# Designing a minibinder against a YbjN domain-containing protein

The target is a YbjN domain-containing protein from Alphaproteobacteria, possibly a single domain of it. All structures and outcomes here come from computation, and none has been measured.

Target sequence: MAVQSLENDYAKRNPLDLLEEIIRQNKWPFSRTSEKELVVRFSGNLCEYNLCFGWVSSCNSMQFSSSYDLKVPKRKIEKVALLMCLINDRLIMGNFNLNSTQGELSYRYTIPLRGLQSASVEQLEDIIDYALSESERYYSSFQYIIWGEGDPRNALQSAILETVGEA

Starting binder, 79 residues: PTVDERIAALERLFPRKMALYAETYAALVREMAAAPPGDTELRADIREDFRDFRASRAGFIPIYERKHGELLAERARLQ

A model of the two together, with the target as the first chain:
Amino acid sequence: MAVQSLENDYAKRNPLDLLEEIIRQNKWPFSRTSEKELVVRFSGNLCEYNLCFGWVSSCNSMQFSSSYDLKVPKRKIEKVALLMCLINDRLIMGNFNLNSTQGELSYRYTIPLRGLQSASVEQLEDIIDYALSESERYYSSFQYIIWGEGDPRNALQSAILETVGEA
Amino acid sequence: PTVDERIAALERLFPRKMALYAETYAALVREMAAAPPGDTELRADIREDFRDFRASRAGFIPIYERKHGELLAERARLQ
């Protein structure tokens, strides 16, 4: 029965509560897996995505990530890392990330919330749209390196010339 | 973009993606052929890649079919 809960509520609102309301209103399937994590399943043109939103209260930031269905074998880690570096140099927002121990690729973006109650609907939509668009743009480049004989620079050039539109 | 444009873009995507699967399958075959017979760890890793590759290809087809069907249904409703 401490005053601590009131102070926590006023000082740091959990932005996932607002996010959850937005997602419910738009009828997206989701799972609130903890106080600090919400997962949305989204069907893309190339694969199914898990969109993970995390709240990092110590930094007052919302972390967004989406993961590919691609596993990077150990022998390809260095080539994928180079390709990822070249791609990240072209991104306006966020970055691709590789967990080299588990071979897991993801897109990641962190929104600092100082001065805000939460991320706006428009911010969330723009981040999701950008993340999915860039993930689908470069999916084939990662696939080509993971299972093929491609050079990362050539794989990037092919993706730059290619349009993978979702209307 | 119109629903017709979205359908056309998706229909162009499918053969490009299937061609990429075909190209990367050939590359996996070449990688296995080049792997020394005594390097059992490398050969096991390549076999795992074949399994992951087959799962990816098999999963893509229903994703395309569902998205394509959704767009065709949308077009029908607009007529």

The binder lays two helices across the target. Its Thr24, Leu28, Phe53 and Ser56 gather around target Trp147, while its Leu13, Phe60 and Ile63 cover Leu46 in a target loop. Salt bridges flank these patches: binder Glu31 and Asp49 pair with target Arg75, binder Arg30 with target Glu149, and binder Arg66 with target Glu48.

Each variant is built on and compared with the working design, the best one so far. Residues belong to the binder unless marked as the target's.

1. Ile46Val with Ser56Asn ranks higher than the starting design. On helix 2, Asn56 keeps serine's contact with target Trp147 and adds hydrogen bonds to target Asp69 and Tyr139. Position 46 only grazes target Arg75 with either side chain, so the longer reach of the amide is the likelier cause, though the mutations are not separated. Both are carried forward.

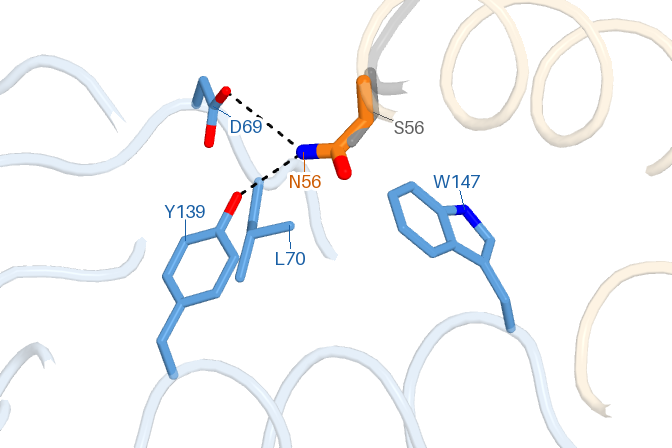
Ser56Asn beside target Asp69, Tyr139 and Trp147, with the old side chain gray, the new one orange and target residues blue. Each close-up shows one of several predicted models, with close polar atoms joined by dashes; some don't hold up in repeat predictions, and the text doesn't count them.

2. Ala34Arg with Val46Ile leaves computed binding about level. Ala34 has no stable partner, and the arginine merely brushes target Glu149 without forming a salt bridge. Position 46 stays at the fringe of target Arg75. Helix 1 loses its contacts with target Val164, at no evident net cost. Neither mutation is kept.

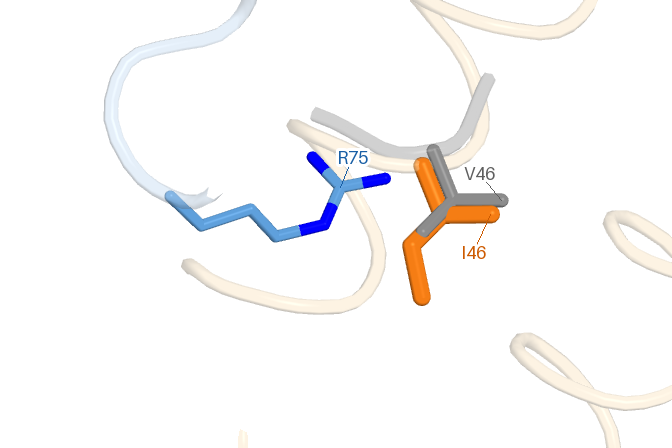
Val46Ile near target Arg75.

3. With Leu13Met and Asp49Ile, computed binding goes down sharply. Met13 still meets target Leu46, and Ile49 lies against target Pro73 and Trp147, but the salt bridge to target Arg75 is gone, as are the contacts with target Val164. Placing a hydrocarbon beside that positive charge plausibly explains much of the loss. The working design stands.

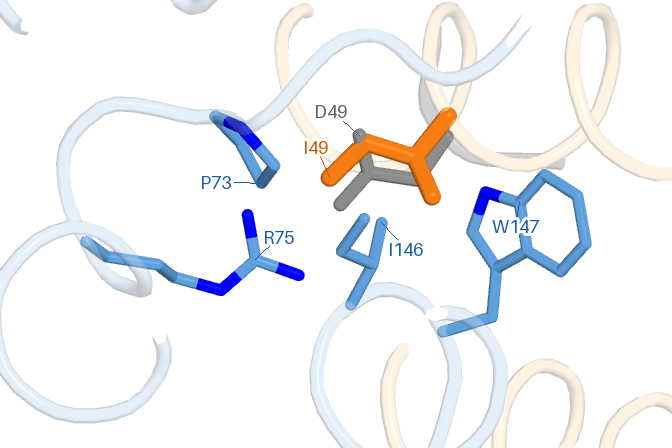
Asp49Ile among target Pro73, Arg75 and Trp147.

4. Ala9Tyr with Asn56Trp ranks far lower and is discarded. The binder can no longer be placed reliably, so there are no new contacts to interpret. Ala9 touches target Val164 in the working design, and Asn56 bonds to target Asp69 and Tyr139. A bulky indole may not fit that polar site, although Tyr9 could also be responsible.

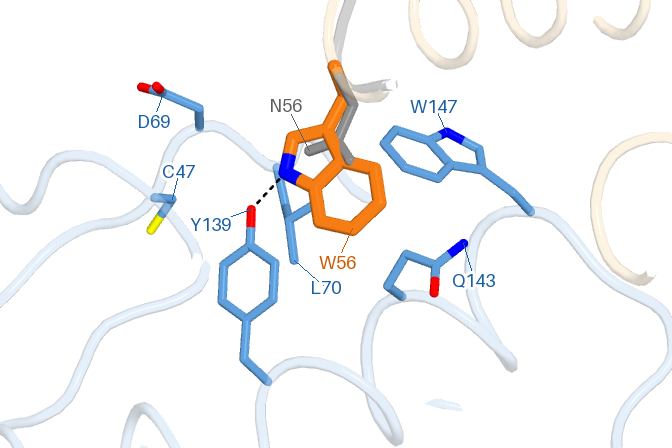
Asn56Trp with target Asp69, Tyr139, Gln143 and Trp147.

5. Glu41Ala with Asp45Glu is expected to enhance affinity. Asp45 scarcely reaches target Arg75. Glu45, a methylene longer, forms a salt bridge with it, lies along target Pro73 to Arg75, and hydrogen-bonds to the backbone of target Lys74 and Arg75. These residues begin a helix, where exposed backbone NH groups typically welcome a carboxylate. Position 41 has no lasting contact either way, which suggests that Glu45 matters more. Both mutations join the working design.

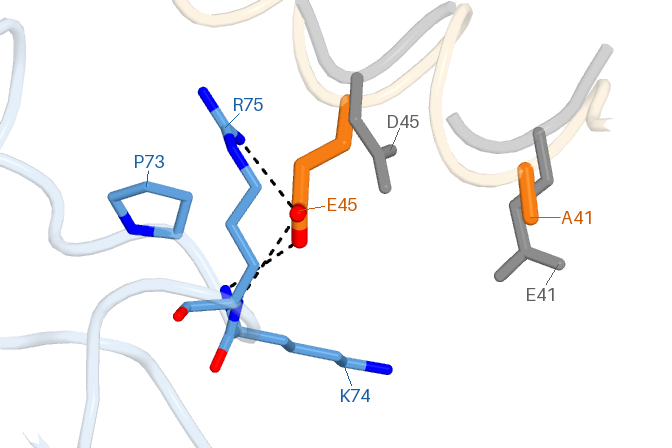
Asp45Glu and Glu41Ala, shown with target Pro73, Lys74 and Arg75.

6. Computed binding falls steeply for Arg30Lys with Phe60Asp. Lys30 fails to keep arginine's salt bridge to target Glu149, Asp60 gives up the ring's contact with target Leu46, and the binder sits differently. A carboxylate is a poor partner for leucine, but either loss could drive the result. Both mutations are dropped.

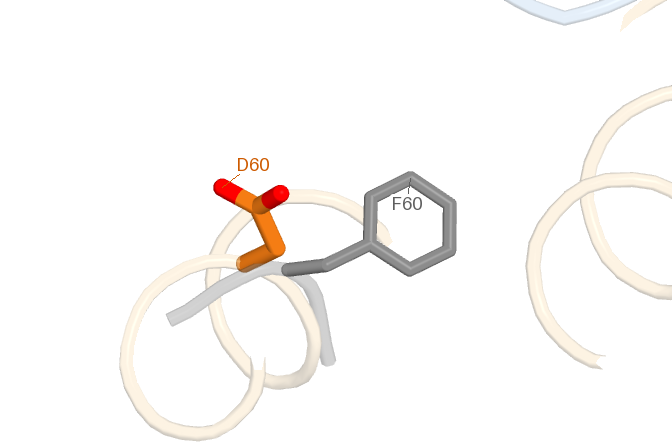
Phe60Asp, with the old binder laid onto the new pose and no target residue near enough to draw.

7. The variant carrying Arg16Lys and Ile63Val ranks lower and is set aside. Arg16 forms a salt bridge with target Glu162, which the lysine only skims. Val63 keeps contact with target Cys47 and also meets target Leu46, so the missing charge pair is the more visible cost. Elsewhere, Lys17 loses its hydrogen bond to target Ser140, and Asn56 trades target Gln143 for target Asp69.

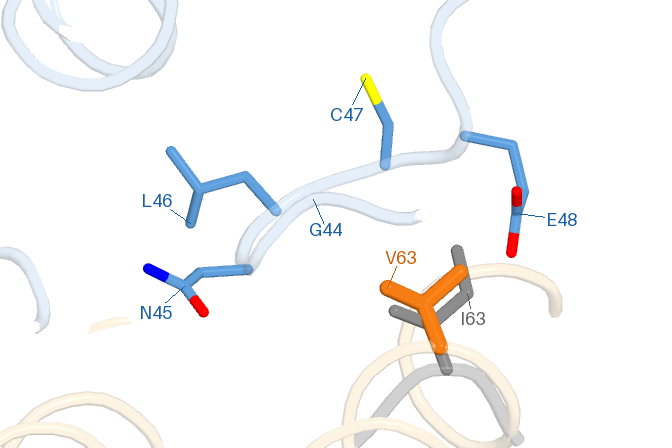
Ile63Val against the target stretch from Gly44 to Glu48.

8. Phe53Ile and Phe60Val together are expected to reduce affinity. The smaller side chains keep the same partners, target Trp147 and Leu46 respectively, but probably cover them less fully than the rings do. Leu10 and Phe14 now reach target Leu46, while hydrogen bonds from Lys17 to target Ser140 and from Asn56 to target Gln143 disappear. Both phenylalanines stay.

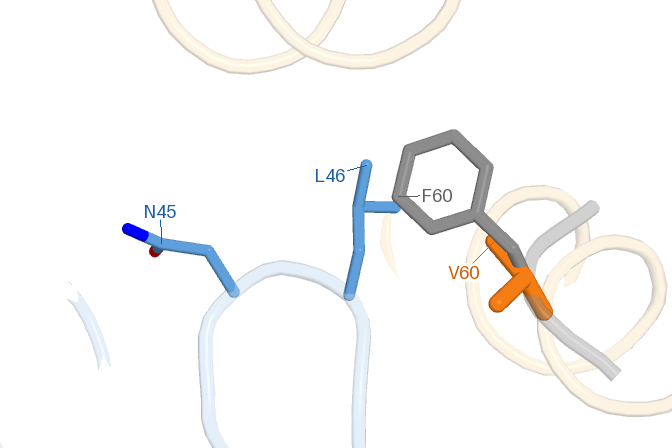
Phe60Val next to target Asn45 and Leu46.

9. Val46Trp with Lys67His lowers computed binding. Trp46 rests against target Glu149, whereas valine sat at the edge of target Arg75. His67 exchanges lysine's contacts with the target's Ser43 backbone and Gly44 for target Arg41 and Glu48, hydrogen-bonding to the latter. These new contacts belong to a different pose, apparently a less favorable one, and the pair is not kept.

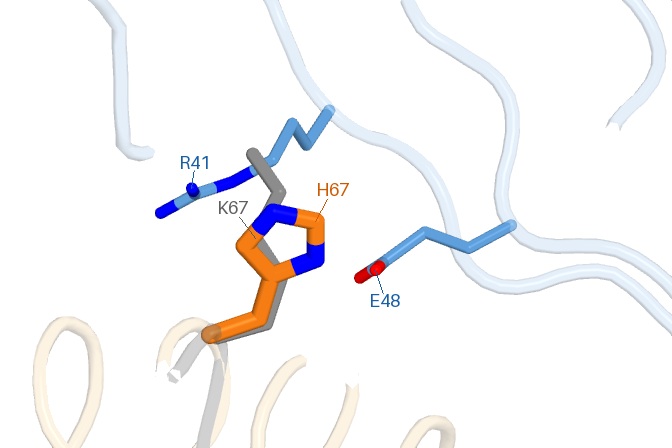
Lys67His near target Arg41 and Glu48, with the old binder superposed on the new pose.

10. Glu45Asp with Asp49Ser ranks about the same. In this setting Asp45 does make the salt bridge to target Arg75 and the backbone bonds to target Lys74 and Arg75. Ser49 replaces its predecessor's salt bridge with a hydrogen bond to the same arginine. The site therefore seems to accept more than one polar arrangement, and glutamate's length is not always needed. The working design retains Glu45 and Asp49.

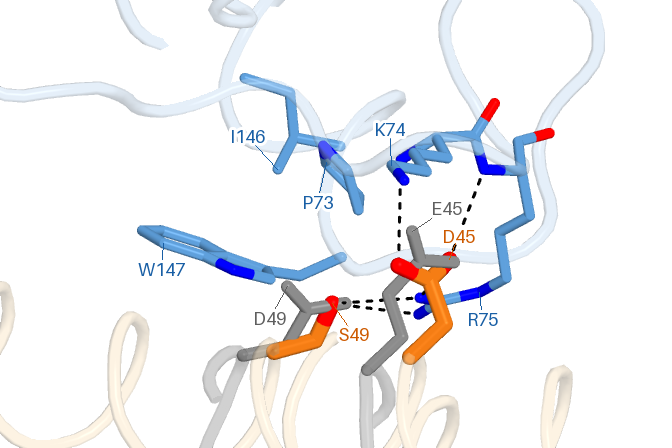
Glu45Asp and Asp49Ser with target Pro73, Lys74, Arg75 and Trp147.

11. For Leu13Tyr with Phe60Tyr, computed binding goes down. Both tyrosines maintain contact with target Leu46, and Tyr13 adds a hydrogen bond to target Ser140, while Lys17 parts from target Leu46. The contacts do not clearly explain the decline, though hydroxyls may be costly to bury at this nonpolar patch. Neither tyrosine is adopted.

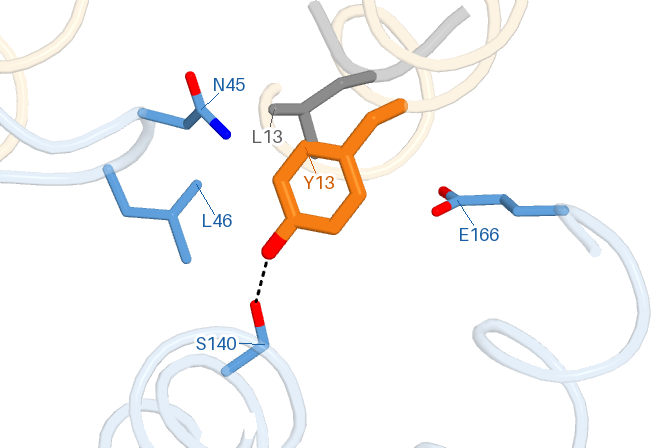
Leu13Tyr with target Asn45, Leu46 and Ser140.

12. Tyr21Gln with Arg66Gln is expected to reduce affinity greatly. Gln21 hydrogen-bonds to target Gln143, which the tyrosine hardly reached. Gln66, neutral and shorter than arginine, loses both the salt bridge to target Glu48 and the hydrogen bond to target Ser43. Releasing this end of helix 2 is the likelier cause, and the variant is dropped.

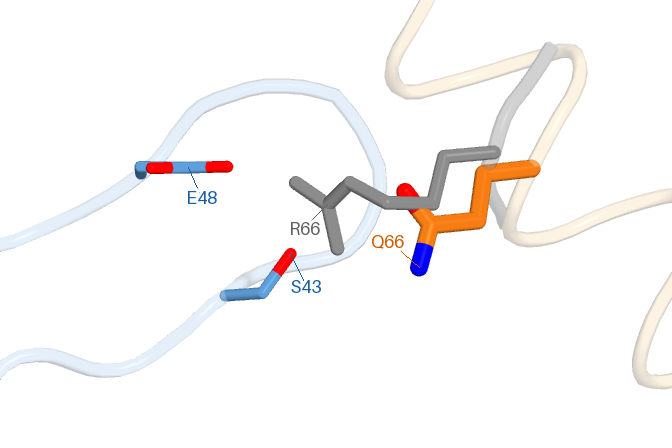
Arg66Gln beside target Ser43 and Glu48.

13. Ala27Arg with Glu45Trp ranks much lower. Ala27 fits close against target Gly148 and Glu149, whereas the long arginine bonds to the backbone of target Tyr144 and Trp147. Trp45 leans on target Arg75 without the carboxylate's salt bridge or backbone bonds. The binder shifts, and Lys17 loses its bonds to target Ser140 and Gln143. Added bulk and lost polar pairing may both contribute, and neither mutation is kept.

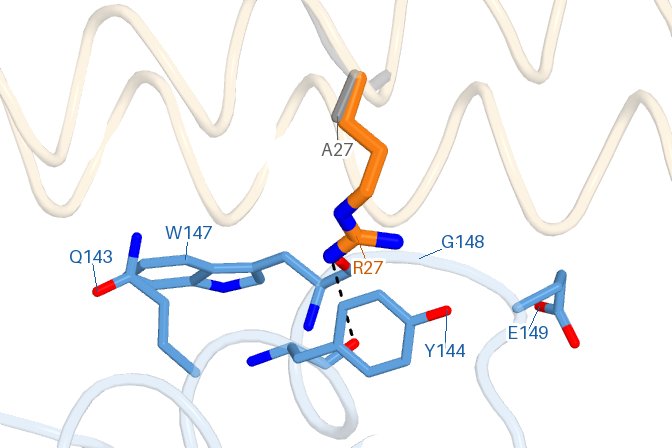
Ala27Arg near target Tyr144, Trp147, Gly148 and Glu149, with the old binder laid onto the new pose.

14. Combining Glu31Tyr and Lys67Leu brings computed binding down. Tyr31 settles against target Gly148 and Glu149, forfeiting the salt bridge to target Arg75. Leu67 cannot supply lysine's side-chain bond to the target's Ser43 backbone, and lies instead by the charged target Arg41 and Glu48. The pose changes, perhaps because polar links go at both ends of the interface. The working design is unchanged.

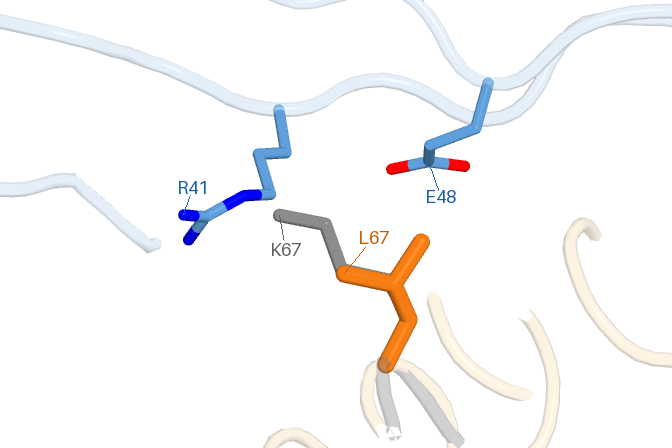
Lys67Leu by target Arg41 and Glu48, with the old binder superposed on the new pose.

15. With Thr24Leu and Glu31Gln, computed binding goes up. Leu24 offers a larger nonpolar surface to target Tyr144 and Trp147 and reaches target Gln143, while Leu20 withdraws from target Gln143 and Tyr144. Gln31 swaps the salt bridge to target Arg75 for a hydrogen bond and also bonds to the backbone of target Trp147 and Gly148. Unlike a carboxylate, its amide can donate to backbone carbonyls. Either mutation could account for the gain, and both are carried forward.

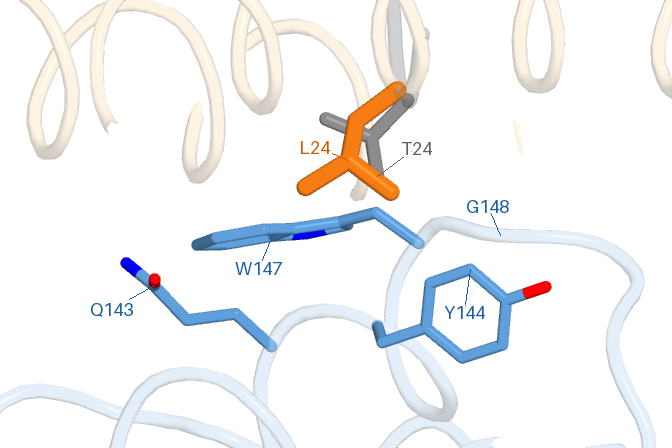
Thr24Leu among target Gln143, Tyr144, Trp147 and Gly148.

16. Leu20Phe with Leu42Tyr makes little difference to predicted affinity. Leu20 touches target Ser140, and the phenyl ring extends this to target Gln143, Tyr144 and Leu161. Tyr42 meets target Arg75 more fully than leucine did, but Leu13 loses contact with target Leu46. The gains and the loss may cancel, and neither mutation is retained.

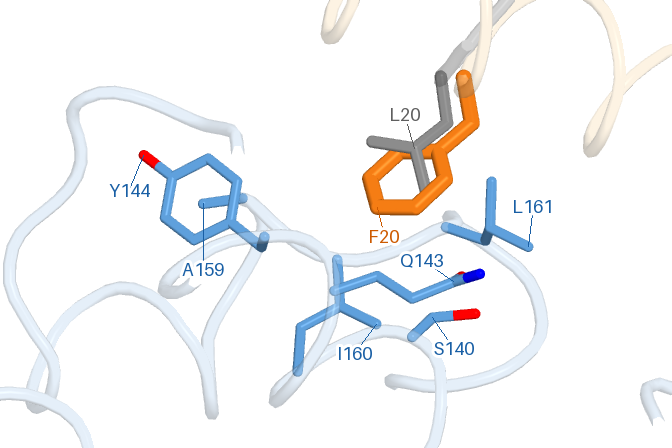
Leu20Phe with target Ser140, Gln143, Tyr144 and Leu161.

The best design overall is variant 15, which carries Thr24Leu, Glu31Gln, Glu41Ala, Asp45Glu, Ile46Val and Ser56Asn. It ranks far higher than the start, and its interface is predicted with confidence.

Final sequence: PTVDERIAALERLFPRKMALYAELYAALVRQMAAAPPGDTALRAEVREDFRDFRANRAGFIPIYERKHGELLAERARLQ

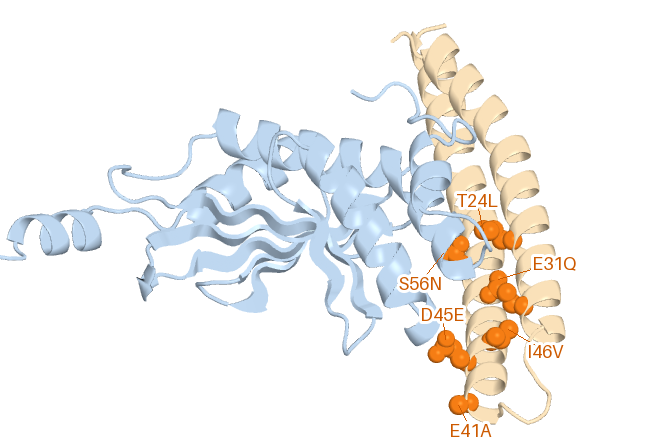
The final complex, with the target pale blue, the binder pale orange and side chains that differ from the start as orange spheres.

The predictions favor a binder that covers two nonpolar patches and meets the polar groups around them. Because the mutations come in pairs, preferences at single positions remain inferences. Around target Trp147, the favored set is hydrophobic Leu24, Leu28 and Phe53, with a small Ala27 against the adjoining loop. Around target Leu46 and Cys47, it is Leu13, Phe60 and Ile63.

At target Lys74 and Arg75, the predictions favor a carboxylate at binder position 45 and polar partners at 31 and 49, with Gln31 also reaching the target backbone. A compact amide at 56 suits target Asp69, Tyr139 and Gln143, and Lys17 bonds to target Ser140 and Gln143. Arg30 and Arg66 supply positive charges opposite target Glu149 and Glu48.

The predictions disfavor variants that shrink the phenylalanines, add polarity at 60, put hydrophobic side chains at 45 or 49, crowd 27 or 56, or replace Arg16, Arg30, Arg66 or Lys67. Larger side chains at 20, 34 and 42 bring no clear computed benefit, so additional contact looks most promising when it satisfies a target group while preserving the pose and the existing anchors.